The target was ribosome maturation factor RimM from Bacteroidota: MDNNYINIGKIVSVHALNGEVIIKHALGKKTIFKEGDVIFVEQVKGAYLPHFVTSSKAKTEEETILQFDDIDSREKALKFIKKQVWLTEEDFAKYAAKNSPIALIGFTLLNEGEKLGIIDEVIEQPHQVLLTIKINGKEALIPLHEETLDNIDRKKKEVHVTLPDGLLEIYLE

The starting design was a 65-residue minibinder: MTLEEVQAKRKALIAAAQPQFYRAYEELERTGDEEAYEREIFRMYNMHKPEMAEIAQLEAEARAQ

Two binder helices lay across the target's strands and adjoining loops. Helix 1 covered target L49, P50 and F52, beside the acidic E35, D69 and D70. Helix 2 met a surface that included target V38, F40, Y48 and E90. All structures and outcomes here were computed, and none was confirmed by experiment. Each variant was compared with the baseline, the best design up to that point.

In round 1, Q18L seemed to hurt predicted binding severely. The glutamine, on helix 1, had hydrogen-bonded to the backbone of target P50 and F52 and rested against D70. With leucine, the binder could not be placed reliably. A hydrocarbon side chain cannot form those bonds, which probably helped fix the binder's position.

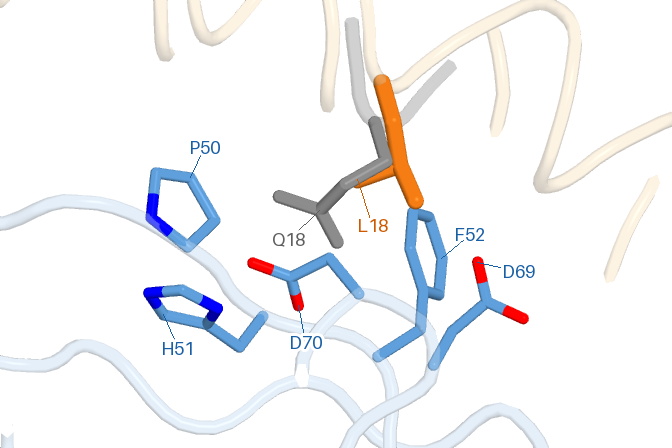
Q18L overlaid on the earlier pose near target P50, F52 and D70, with the old side chain gray, the new one orange and target residues blue. The close-ups each come from a single predicted structure, whose polar contacts are dashed; the text counts only contacts that most of the models share.

In round 2, F21M made the binder a poorer predicted partner. The helix 1 phenylalanine had lain against target P50 and F52, whereas methionine met Q43, L49, H51 and F80 in a different binding arrangement. The flat ring apparently held the original register better than a flexible chain could.

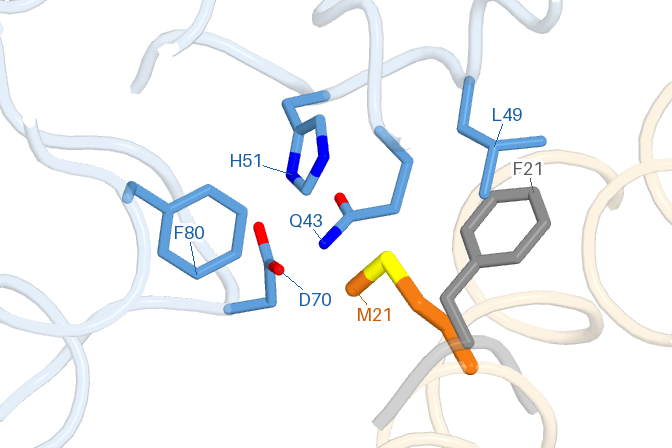
F21M near target Q43, L49, H51 and F80, with the old binder overlaid on the new pose.

In round 3, A56R was a gain for predicted binding and entered the baseline. Alanine at this helix 2 position had made no lasting contact. Arginine reached target K34, hydrogen-bonded to the E35 backbone and formed a salt bridge with D37. These additions seemingly outweighed any repulsion from target K94 nearby.

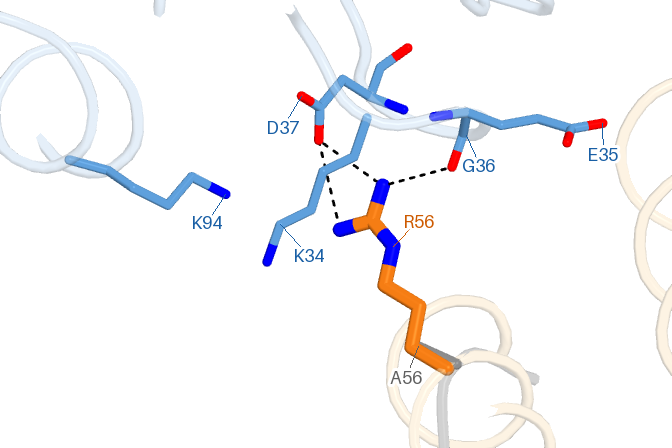
A56R with target K34, E35, D37 and K94.

In round 4, K49Y yielded a far looser binder in the prediction. The helix 2 lysine had paired with target E90, and the variant had no dependable placement. Loss of that salt bridge was a likely cause, although the bulky ring may also have fitted poorly.

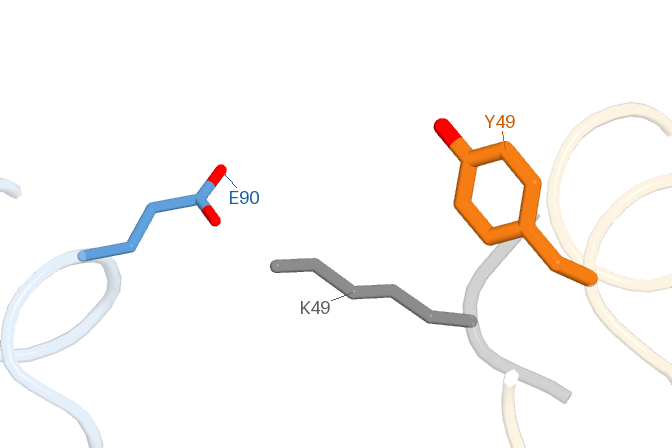
K49Y overlaid on the earlier pose beside target E90.

Following Y25T in round 5, the modelled complex showed greatly impaired binding. The helix 1 tyrosine had leaned on target Q43; with threonine, the binder sat differently and this residue only grazed target K79. The short, branched side chain probably could not span the original gap.

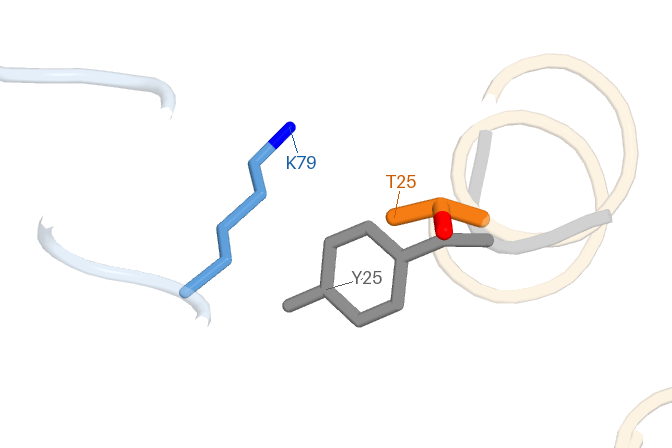
Y25T near target K79, with the old binder overlaid on the new pose.

In round 6, the Q18Y variant was computed to bind much less favorably than the baseline. Tyrosine contacted target H51, F52 and D70 and hydrogen-bonded to D70 and the F52 backbone. However, the bond to target P50 disappeared, as did packing between binder Y22 and target D70. Together with Q18L, this suggested that the site suited glutamine's particular size and bonding geometry.

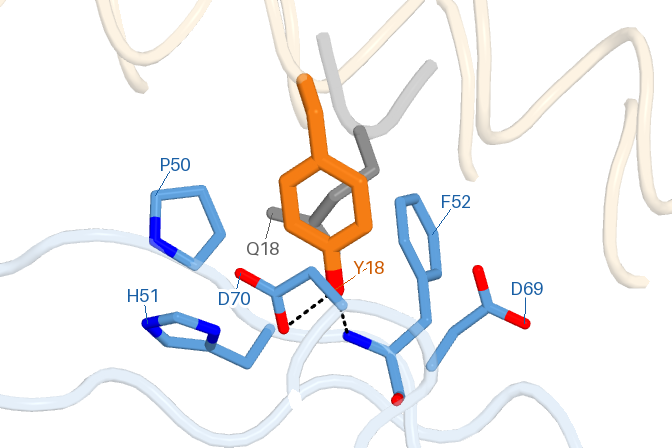
Q18Y with target P50, H51, F52 and D70.

In round 7, Y37Q appeared to weaken predicted binding sharply. Glutamine preserved this helix 2 position's hydrogen bond to the target Y48 backbone but lost the ring's packing against that residue. Elsewhere, binder Q18 lost its bond to target F52, among other shifts. The retained hydrogen bond was evidently no substitute for the whole tyrosine.

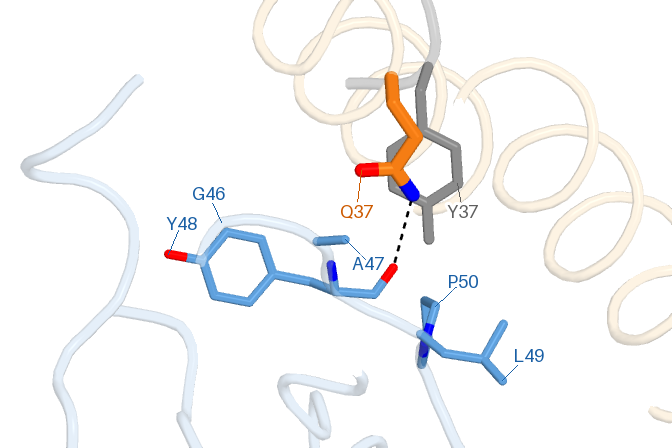
Y37Q with target A47, Y48 and L49.

In round 8, Y37V made predicted binding much worse. Valine kept no stable contact, giving up both the packing and the hydrogen bond at target Y48. It was presumably too short, and it lacked a polar tip.

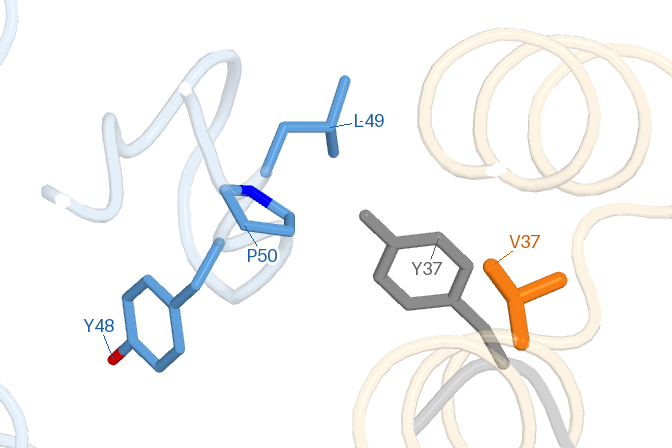
Y37V beside target Y48, L49 and P50.

In round 9, Y37I was a large loss for computed binding. Isoleucine also failed to engage target Y48, and binder Q18 again lost its bond to target F52. The three replacements implied that position 37 needed tyrosine's combination of reach, ring surface and hydroxyl group.

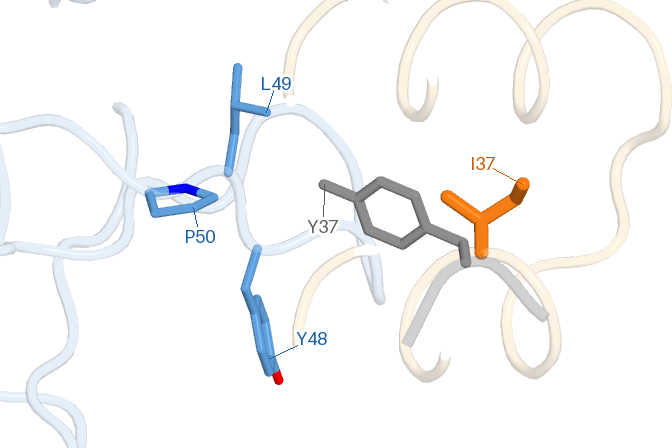
Y37I beside target Y48, L49 and P50.

In round 10, E34L yielded a tighter predicted binder and was carried forward. The helix 2 glutamate had lacked a steady partner, while leucine settled against target G46 and A47. These small residues offer no charge for glutamate to pair with, so a nonpolar cover plausibly suited them. Binder Q18 lost its bond to target F52 here too, suggesting that this bond was dispensable.

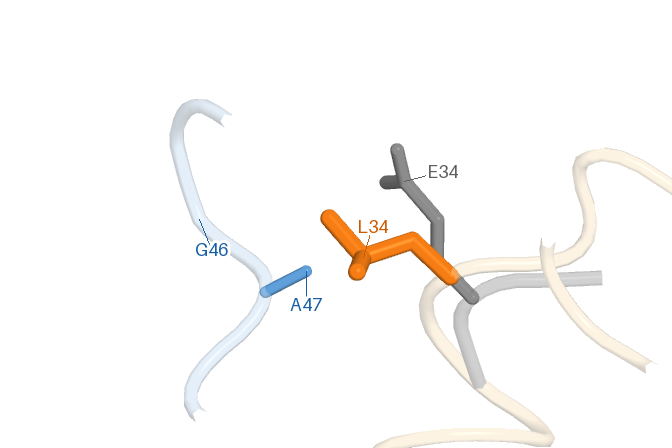
E34L with target G46 and A47.

Following L28V in round 11, the complex showed weaker predicted binding. The helix 1 leucine had brushed target A47, and valine fell out of contact, although binder Y25 now met A47. Such small changes did not fully explain the loss; valine's lower helix propensity may have contributed.

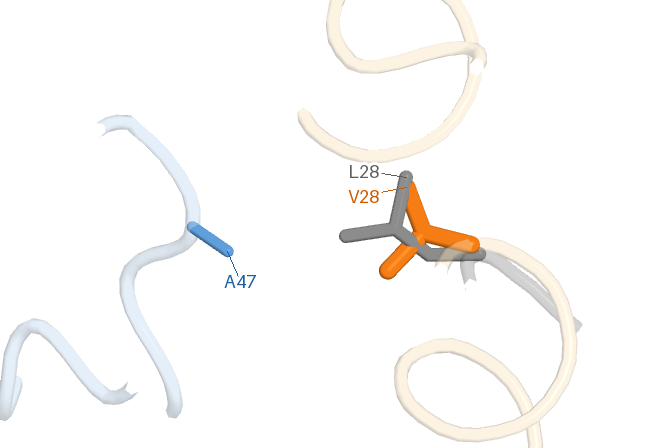
L28V beside target A47.

In round 12, the A16K/E38T/F42A variant bound more favorably in the model and became the baseline. Binder position 16 stayed clear of the target, and position 38 still only skimmed target G46. The phenylalanine on helix 2 had pressed against target D2 and N3, whereas alanine lightly touched M1, N3 and Y5. Binder N46 gained a hydrogen bond to target N3, while binder R10 lost its salt bridge to target E35. Removing the ring may have let the target's N-terminus settle, but no single substitution could be credited.

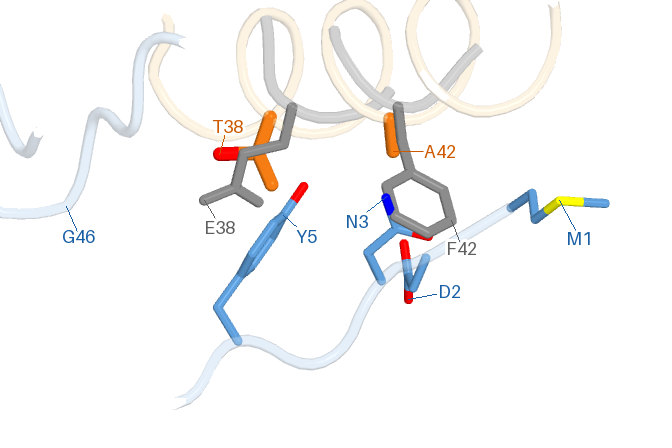
F42A and E38T with target M1, D2, N3, Y5 and G46.

In round 13, R10K/I14V/L28V seemed to hurt modelled binding. On helix 1, lysine formed a salt bridge with target E35, and V14 kept the contacts with target F52 and D69. Binder V28 again lost touch with target A47, and binder R56 withdrew from target K34. Since L28V had been unfavorable alone, it could account for the decline.

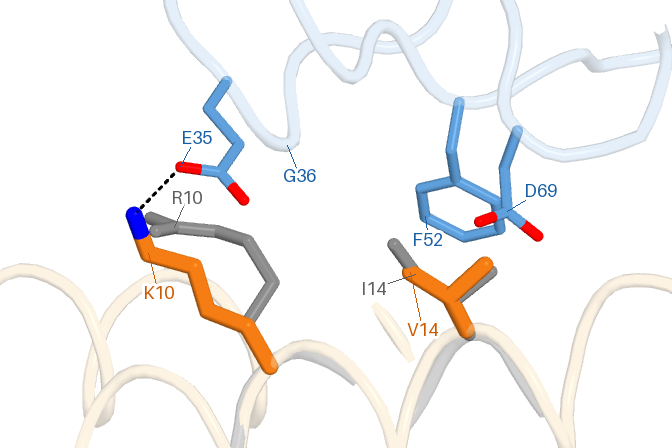
I14V and R10K with target E35, F52 and D69.

In round 14, A42N made little difference to predicted binding and was not kept. Asparagine replaced alanine's glancing contacts with hydrogen bonds to target N3 and Y5. Such bonds can bring little net benefit, because the same groups must first give up bonds to water.

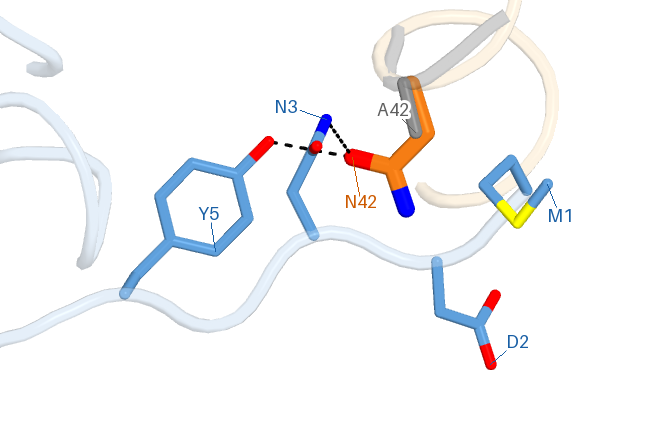
A42N with target N3 and Y5.

In round 15, L13F was essentially neutral for computed binding, and the baseline stood. Phenylalanine reached from helix 1 to target F52, which leucine had not engaged. Several binder residues already covered F52, so another may have added little.

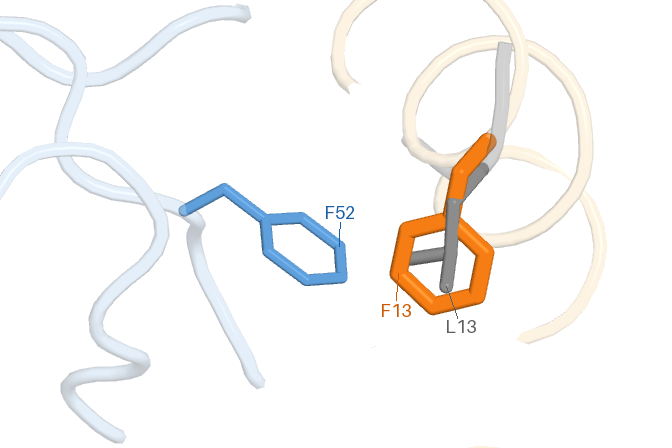
L13F beside target F52.

In round 16, R56K yielded a binder predicted to be about equivalent to the baseline, and arginine stayed. Lysine kept the salt bridge to target D37 without the contacts to K34 and the E35 backbone. The charge pair therefore seemed to be this position's main contribution.

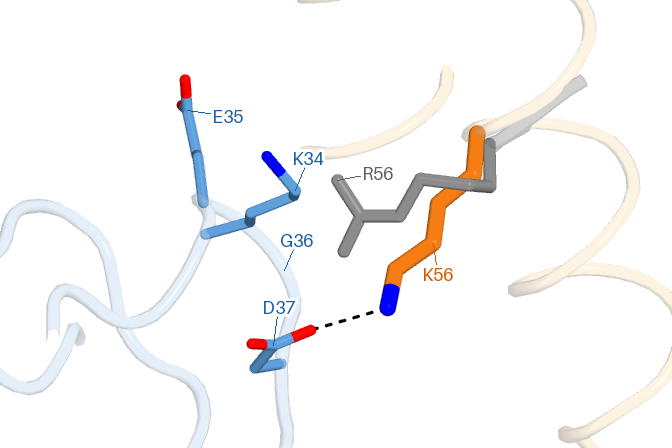
R56K with target K34, E35 and D37.

Following I14F/Y25L/A36K in round 17, modelled binding was roughly unchanged, and the set was not adopted. F14 added target G36 and T54 to isoleucine's contacts, L25 retained target Q43 and added L49, and binder position 36 remained off the interface. Leucine may have supplied the reach that threonine lacked at position 25, though opposing effects could have cancelled.

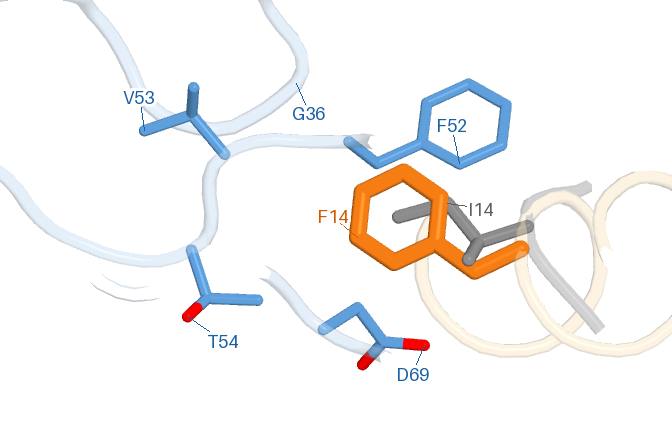
I14F with target G36, F52, T54 and D69.

In round 18, the R10I/I14F/M52D variant was predicted to bind less favorably than the baseline. I10 still touched target E35, and F14 again spread more widely. On helix 2, aspartate abandoned methionine's packing against target V38 and F52. A short, charged residue facing this hydrophobic patch was the likeliest cause, but M52D was not tested alone.

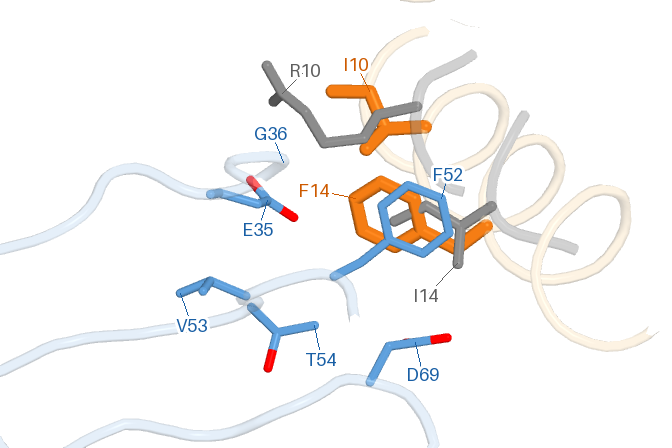
I14F and R10I with target E35, G36, F52, T54 and D69.

The best design came from round 12, carried A16K/E34L/E38T/F42A/A56R, and was predicted to bind far better than the start, with a confidently modelled interface: MTLEEVQAKRKALIAKAQPQFYRAYEELERTGDLEAYTREIARMYNMHKPEMAEIRQLEAEARAQ

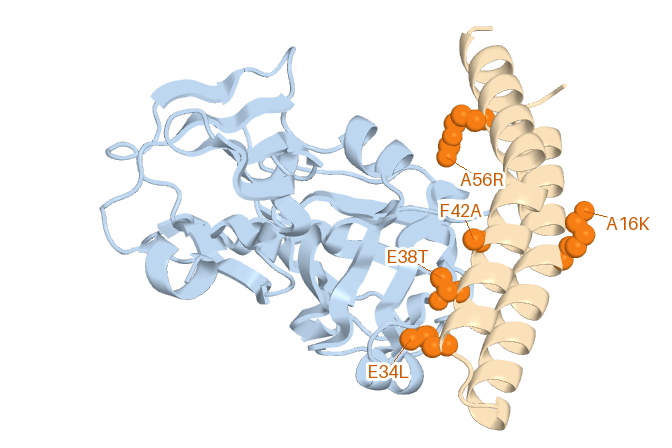
The final complex, with the target pale blue, the binder pale orange and side chains that differ from the start as orange spheres.

Against RimM, the predictions favored glutamine at binder position 18 to bond to the target P50 backbone, phenylalanine at 21 over target P50 and F52, and tyrosine at 37 to both cover and hydrogen-bond to target Y48. They favored positive charges facing target acids: lysine at binder position 49 for E90, and arginine or lysine at 56 for D37. Leucines at binder positions 28 and 34 suited the surface around target A47. Less directly, the results supported a sizeable side chain at 25, a nonpolar one at 52 and a small one at 42.

The changes to avoid were short or β-branched replacements at binder positions 25, 28 and 37, leucine or tyrosine at 18, loss of the ring at 21 or the charge at 49, and probably an acid at 52. Extra contacts around target F52 or the target's N-terminus did not by themselves improve predicted binding.